# Editing a minibinder against a Pseudomonas S24/S26 peptidase domain

The surface this binder covers is a patchwork of strands and loops on a Pseudomonas protein containing a peptidase S24/S26A/S26B/S26C domain. It offers an exposed strand edge, a cluster of hydrophobic side chains, and a more polar region with charged residues and a histidine.

Target sequence: MKPDGSWDELTPTGGWIDVPTSDPSVYSVRIKGDALAPAIRNGWIVWCEPRHVLVPGEYVLVSKTSGEHMIKELLYSNDEEVSLMSVNDTYGRVTIPRTEIEKIHYVGGIMPPSQIQA

Starting minibinder, 76 residues: GRRLYVLEVKEDKNGNIQVFDANGRKLYIESVILIDKKKERYEVIAVLSPGIKYRVIVQRNKRTGEYEIQSQEEIH

Folding the sequences together gives this model.
Amino acid sequence: MKPDGSWDELTPTGGWIDVPTSDPSVYSVRIKGDALAPAIRNGWIVWCEPRHVLVPGEYVLVSKTSGEHMIKELLYSNDEEVSLMSVNDTYGRVTIPRTEIEKIHYVGGIMPPSQIQA
Amino acid sequence: GRRLYVLEVKEDKNGNIQVFDANGRKLYIESVILIDKKKERYEVIAVLSPGIKYRVIVQRNKRTGEYEIQSQEEIH
């Protein structure tokens, strides 16, 4: 990338992480900011499996209809609400009505940018 | 394992949705189809390289005003 932010077409194609999943819908999110520090730093990558069933005790990415995103431990889910436990703070438990949830997906892992290949 | 290509989405100066790889290279956009006008949600078919194509669902985050990737699925 040039100093003015313009792109160089000769930059090699790619930049991938190796994830242990067979889910063809697996995707990644690059974290912006330090709201999840120290567990997840700015620029780190979280990968999610939309087809993985939700299992209490595992981490989930929750996207709210408000546009807010969070990564938290799933405590339980049902047709009316989802209850979550904070990963990195003392605020503890939060319960979110399903009507406020845009998506909720299993988090398969967290990777620093140094794990991005070629 | 599966190779998961790390992608980013941006809106260019003309308001068009663009998709980039982790090295900042722009993917070739085959199509952009509006899925949900209220959410500004689009299906984007983006080509990373010969043989590697993605169906990327993007949606504008009303809190930040920026497009975000909601999912990406490798297709052929």

All structures here were predicted, and every effect on binding was a computational judgment of the modelled interface, not a measurement.

In the starting model, binder Arg2, Leu4 and Val6 formed backbone hydrogen bonds with target Val19, Ile17 and Gly15. The binder's last two strands reached target residues including Tyr27, Gly67 and His69. Each trial edited the best design so far, called the parent.

## Trial 1: E74I

Where E74I was made, the binder's predicted affinity was essentially preserved. Binder Glu74, on the last strand, only grazed target Pro24, and isoleucine did the same. Trading a charge for a hydrophobic group probably mattered little with so little target surface in reach. The starting design remained the parent.

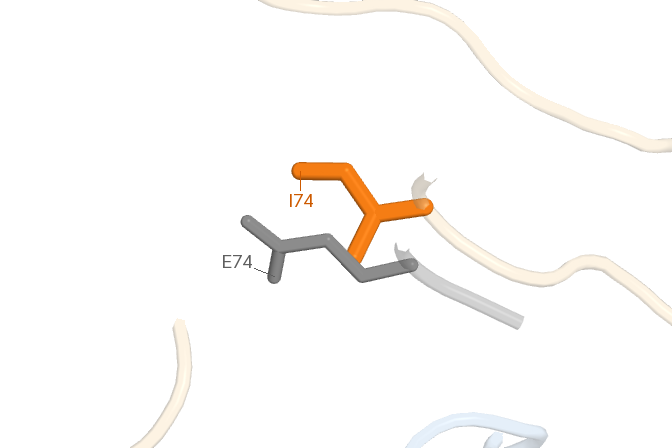
E74I, with the old side chain gray and the new one orange; target residues, blue in close-ups, are too distant to appear here. These views use one predicted model apiece and draw its polar contacts as dashes; the text goes by what most predictions agree on, which may be fewer bonds.

## Trial 2: G24L+N61S

In silico, the G24L+N61S variant's affinity declined relative to the parent. Binder loop position 24 had no lasting target contact with either residue. Binder Asn61, on the sixth strand, had rested against target Gly67 and hydrogen-bonded to its backbone and to target His69. The shorter serine kept none of this, making it the likelier cause, though the edits were not separated. Both were dropped.

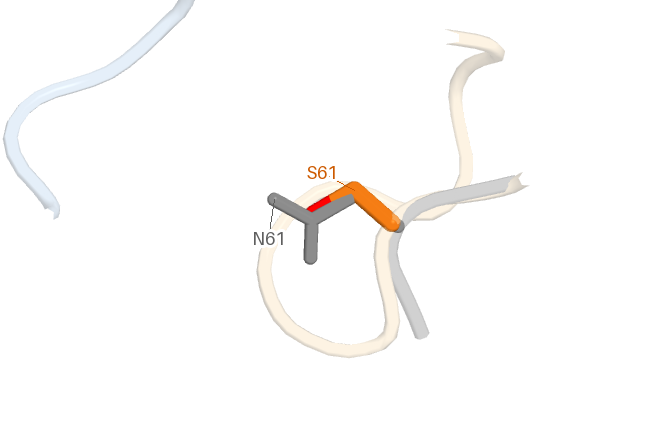
N61S, with the old binder overlaid on the new pose and no target residue near enough to draw.

## Trial 3: N61G+K62A

The predicted effect of N61G+K62A on affinity was detrimental. Glycine has no side chain to replace the amide of binder Asn61, and the bonds to target Gly67 and His69 disappeared. Binder Glu68 also stopped packing against that histidine. Loop position 62 only brushed the target around Thr65 and Ser66, as either lysine or alanine, so suspicion again fell on position 61. The parent stood.

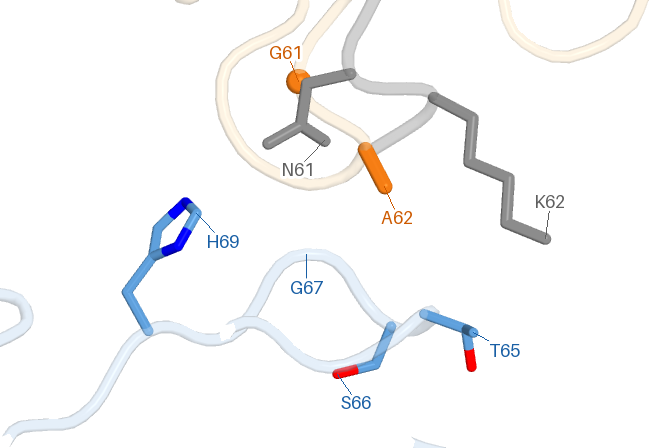
N61G+K62A beside target Thr65, Ser66, Gly67 and His69.

## Trial 4: L4F

With L4F, predicted affinity fell. Binder Leu4, on the first strand, had nestled among target Ile17, Val19, Val26, Tyr27 and Ser28. Phenylalanine kept the backbone bond to Ile17 but lost Val26 and Tyr27. The binder shifted, its Val6 changed partners, and the salt bridge from its Lys39 to target Glu102 broke. The rigid ring was probably too bulky for this hydrophobic site, and leucine stayed.

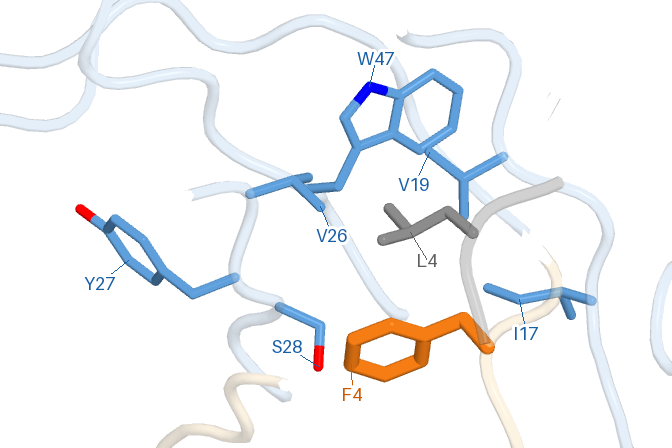
L4F among target Ile17, Val19, Val26, Tyr27, Ser28 and Trp47.

## Trial 5: F20W+L48N

The computed affinity of F20W+L48N dropped below the parent's. On the binder's third strand, Phe20 had no stable target contact, and the larger tryptophan merely skimmed target Trp7. On the fifth, Leu48 had leaned on target Thr13, a contact the polar asparagine lost. Binder Arg2 gained a contact with target Asp23, but the exchange apparently did not pay. Neither edit was kept.

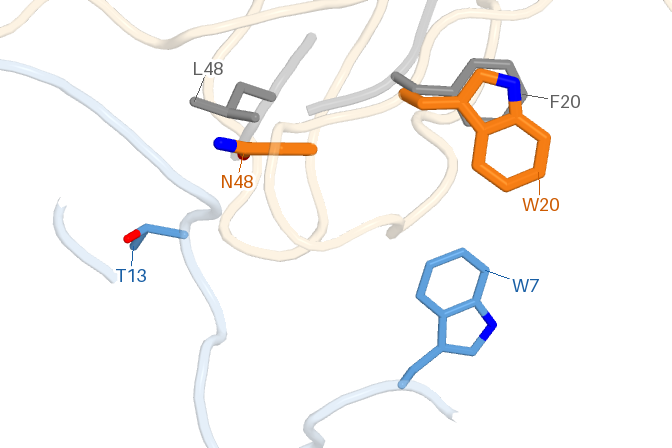
F20W+L48N with target Trp7 and Thr13.

## Trial 6: R25H+N61D

The modelled effect of R25H+N61D on affinity was unfavorable. Binder loop position 25 stayed at the fringe, near target Thr13. Aspartate at 61 resembles asparagine in shape, but its charged side chain cannot donate a hydrogen bond, which may explain why only faint contact with target Gly67 and His69 remained. Binder Glu68 also lost its packing against His69, while binder Gln70 gained some against target Lys103. The pair was discarded.

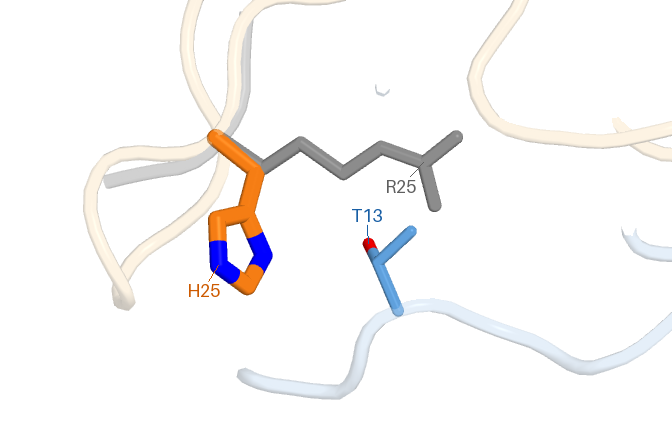
R25H near target Thr13, with the old binder overlaid on the new pose.

## Trial 7: L48F+E68R

Where L48F+E68R was introduced, predicted affinity slipped. Locally, little looked amiss: binder Phe48 lay against target Thr13 and now Gly14, and binder Arg68 kept the hydrogen bond and packing with target His69 despite the reversed charge. However, binder Tyr5 lost target Gly14, and binder Asn61 lost target Gly67. The larger side chains may have displaced their neighbors. The parent was unchanged.

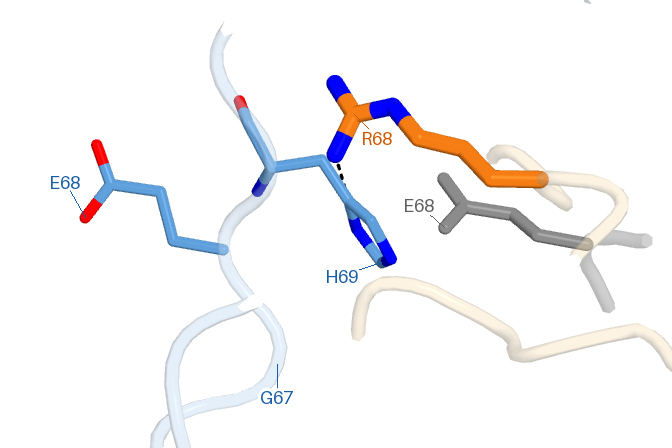
The binder's E68R edit beside the target's Gly67, Glu68 and His69.

## Trial 8: R3Y+E66L

In silico, the affinity of R3Y+E66L fell far below the parent's. Binder Arg3, on the first strand, had lain against target Trp16, and binder Glu66, on the last, had formed a salt bridge with target Lys32. Arginine pairs well with aromatic rings, and leucine cannot form a salt bridge, so either edit could have hurt. The variant could not be placed reliably on the target, leaving its contacts unknown, and it was set aside.

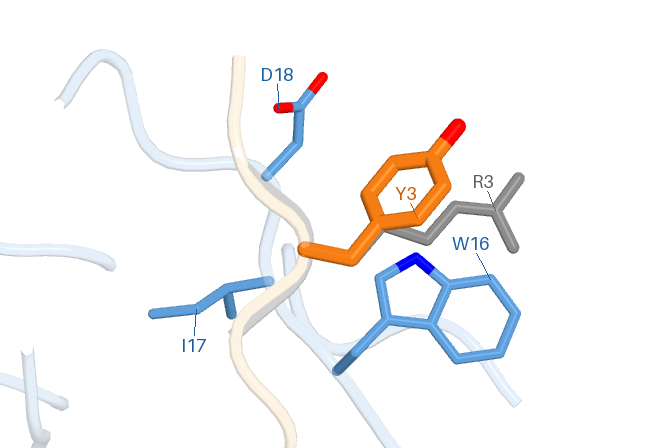
R3Y with target Trp16, Ile17 and Asp18.

## Trial 9: V6I+N61Y

The predicted effect of V6I+N61Y on affinity was beneficial. Binder loop residue 6 kept its backbone bond to target Gly15, while its larger side chain moved from target Ile17 to Ile45 and Ile116. Binder Tyr61 gave up asparagine's hydrogen bonds and spread across target Thr65, Gly67, His69 and Glu102.

Nearby, binder Lys39 and Gln59 settled against target Glu102 and binder Glu68 bonded to target Ser63, although binder Arg63 lost target Gly67. Broader packing plausibly explained the gain, but neither edit could be credited alone. This variant became the parent.

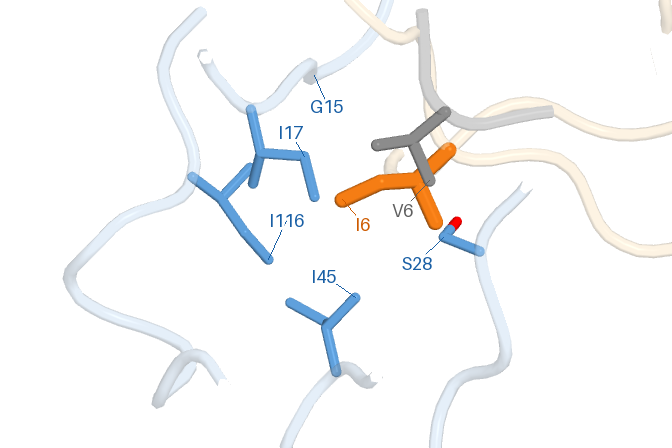
V6I among target Gly15, Ile17, Ser28, Ile45 and Ile116.

## Trial 10: E66A+Q72L

With E66A+Q72L, predicted affinity plunged. In the new parent, binder Glu66 hydrogen-bonded to target His69. Farther along the same strand, Gln72 paired its backbone with target Ser25 and rested against target Tyr27. Making both side chains nonpolar left no trustworthy binding arrangement, so the damage could not be divided between them. Neither edit went forward.

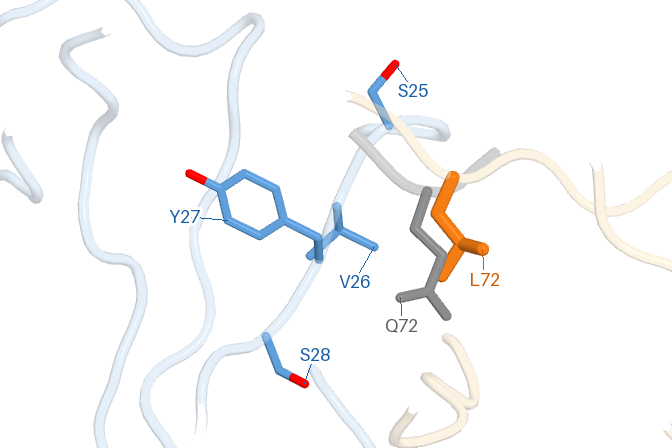
Q72L beside target Ser25, Val26, Tyr27 and Ser28.

## Trial 11: E66K

The E66K variant's computed affinity declined steeply relative to the parent. Binder Lys66 lost glutamate's bond to target His69 and found no lasting partner. Binder Glu68 also lost its hydrogen bonds to target Ser63 and His69 and its packing against target Lys103, although binder Ile6 picked up target Ile17. Reversing the charge seemed to unsettle a whole polar network, and glutamate was retained.

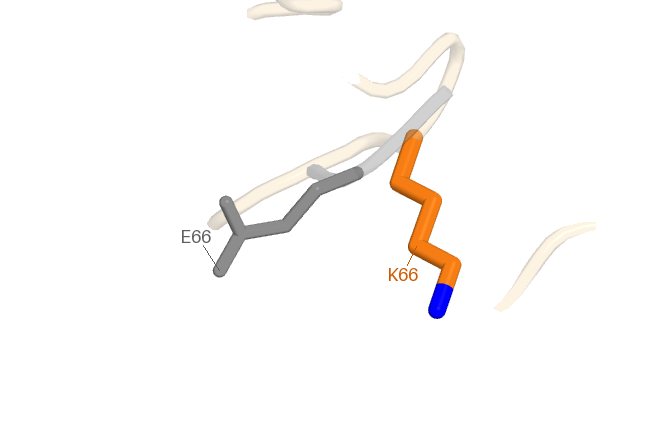
E66K, with the old binder superimposed on the new pose and no target residue within drawing range.

## Trial 12: Q72R

The expected effect of Q72R on affinity was strongly detrimental. Binder Arg72 still met target Tyr27, but the backbone bond to target Ser25 was gone. Binder Lys39, Val47 and Leu48 also lost their packing against target Glu102, Trp7 and Thr13, respectively. Accommodating a longer, charged side chain may have loosened the fit well beyond this strand. The edit was dropped.

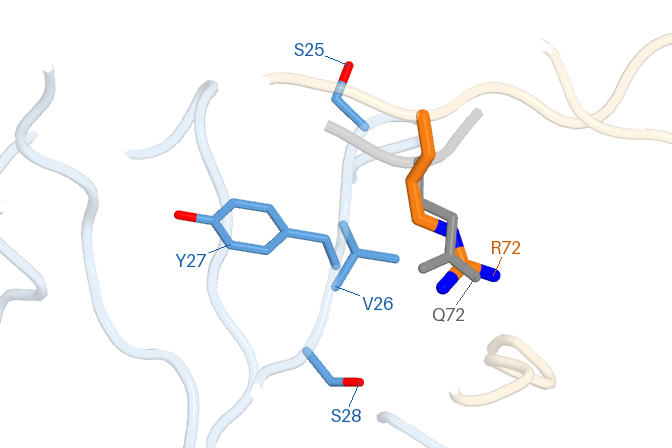
Q72R alongside target Ser25, Val26, Tyr27 and Ser28.

## Trial 13: K39Q

Where K39Q was made, predicted affinity climbed. Binder Lys39, in a loop, had packed against target Glu102 and formed a salt bridge with it, whereas the neutral glutamine hardly reached it. Elsewhere, binder Glu66 gained packing against target His69. The contacts did not fully explain the result, though exposed salt bridges often contribute little because water competes for both charges. K39Q joined V6I+N61Y in the parent.

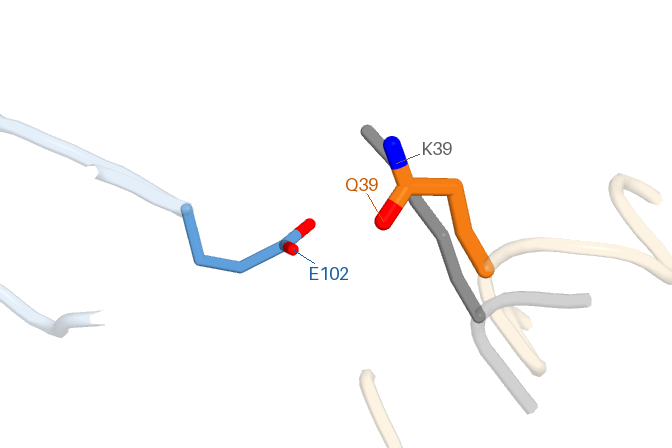
K39Q near target Glu102.

## Trial 14: G1M+Y5T

In silico, G1M+Y5T had lower affinity than the parent. Methionine at the binder's N terminus made fuller contact with target Asp18, Val19 and Pro20 than glycine had. However, binder Tyr5 had covered target Thr13, Gly14 and Trp16 and hydrogen-bonded to Thr13, while the small threonine only grazed Gly15 and Trp16. Binder Arg25 and Pro50 also lost their holds on target Pro12 and Trp7. Removing the ring probably outweighed the terminal gain, and the parent stayed.

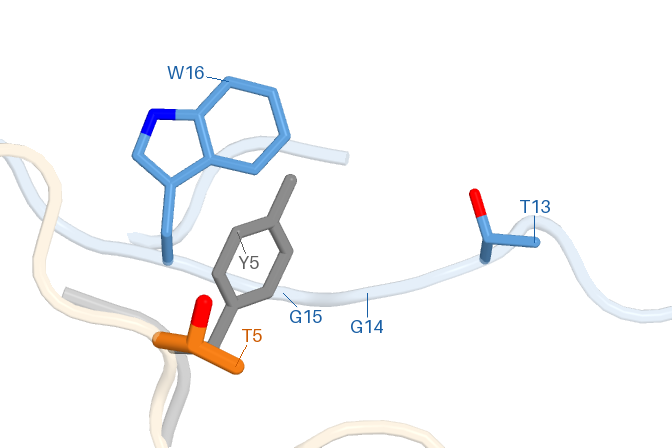
Y5T with target Thr13, Gly14, Gly15 and Trp16.

## Trial 15: Q72E

The modelled effect of Q72E on affinity was severely unfavorable. Binder Gln72 had engaged target Ser25 and Tyr27, but with glutamate the binder's position became too uncertain to assign contacts. Since the two side chains are almost the same size, the added charge or the lost amide was the likely problem. Glutamine stayed.

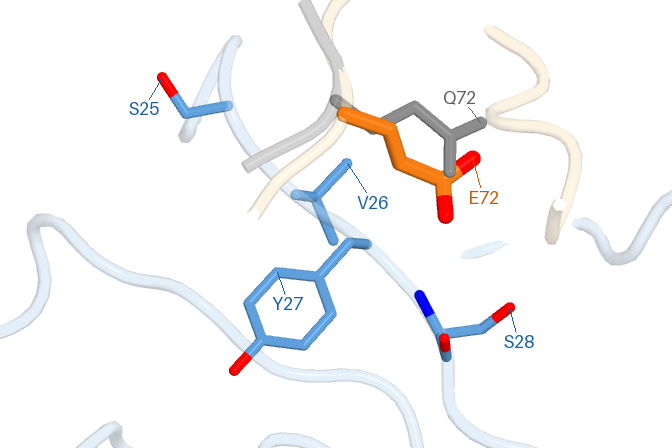
Q72E, with the variant overlaid on the earlier design's pose, beside target Ser25, Val26, Tyr27 and Ser28.

## Trial 16: R2N

With R2N, predicted affinity went down. Binder Asn2 kept arginine's backbone bond to target Val19 and its contact with Thr21, and added hydrogen bonds to target Asp18 and Thr21. Binder Gln59 also gained one to target Glu102. Yet binder Glu66 let go of target His69, and binder Pro50 left target Trp7. Those losses may have outweighed the new bonds, and the edit was not kept.

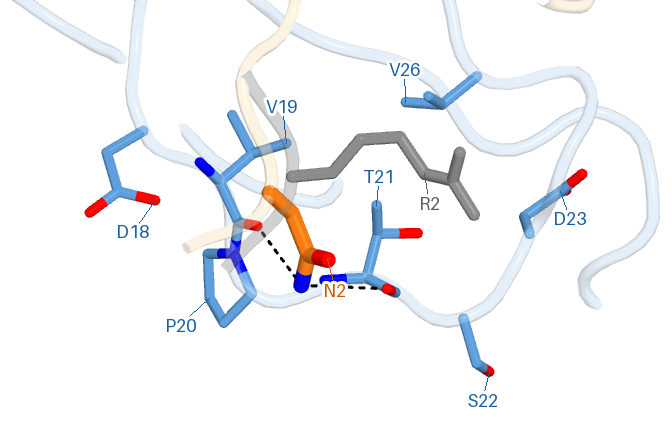
R2N beside target Asp18 through Asp23 and Val26.

## The resulting design

The best design overall carried V6I+K39Q+N61Y. It was predicted to bind far better than the starting design, with a confidently modelled interface.

Final sequence: GRRLYILEVKEDKNGNIQVFDANGRKLYIESVILIDKKQERYEVIAVLSPGIKYRVIVQRYKRTGEYEIQSQEEIH

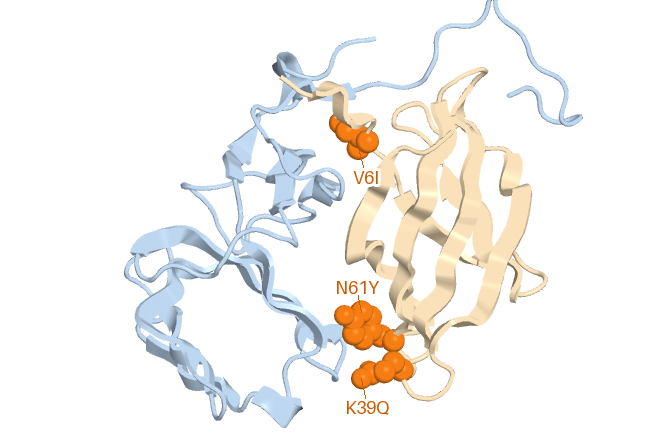
The whole final complex, with the target pale blue, the binder pale orange and side chains that differ from the start as orange spheres.

## What this target wants from a binder

The predictions favor a binder whose backbone pairs with target Gly15, Ile17 and Val19, supported by well-fitted side chains. Binder position 4 prefers leucine to the bulkier phenylalanine. Tyrosine at 5, over target Thr13 to Trp16, and isoleucine at 6, against target Ile45 and Ile116, also appear suitable, though that evidence came from paired edits.

The sharpest preferences lie on the binder's last strand. The models favor glutamate at 66, facing target His69 alongside binder Glu68, and neutral, polar glutamine at 72, beside target Ser25 and Tyr27. Every variant that replaced Glu66 or Gln72 was predicted to bind far worse, including single edits at each site.

At binder position 61, the predictions favor a side chain that stays engaged with target Gly67 and His69. Tyrosine was part of an improved pair, whereas serine, glycine and aspartate all appeared in poorer ones. At 39, glutamine is preferred to lysine, even at the cost of a salt bridge. The changes to avoid, by these models, are extra bulk at 4, a positive charge at 66, either charge at 72, and new local contacts that come at the expense of the hold on target His69.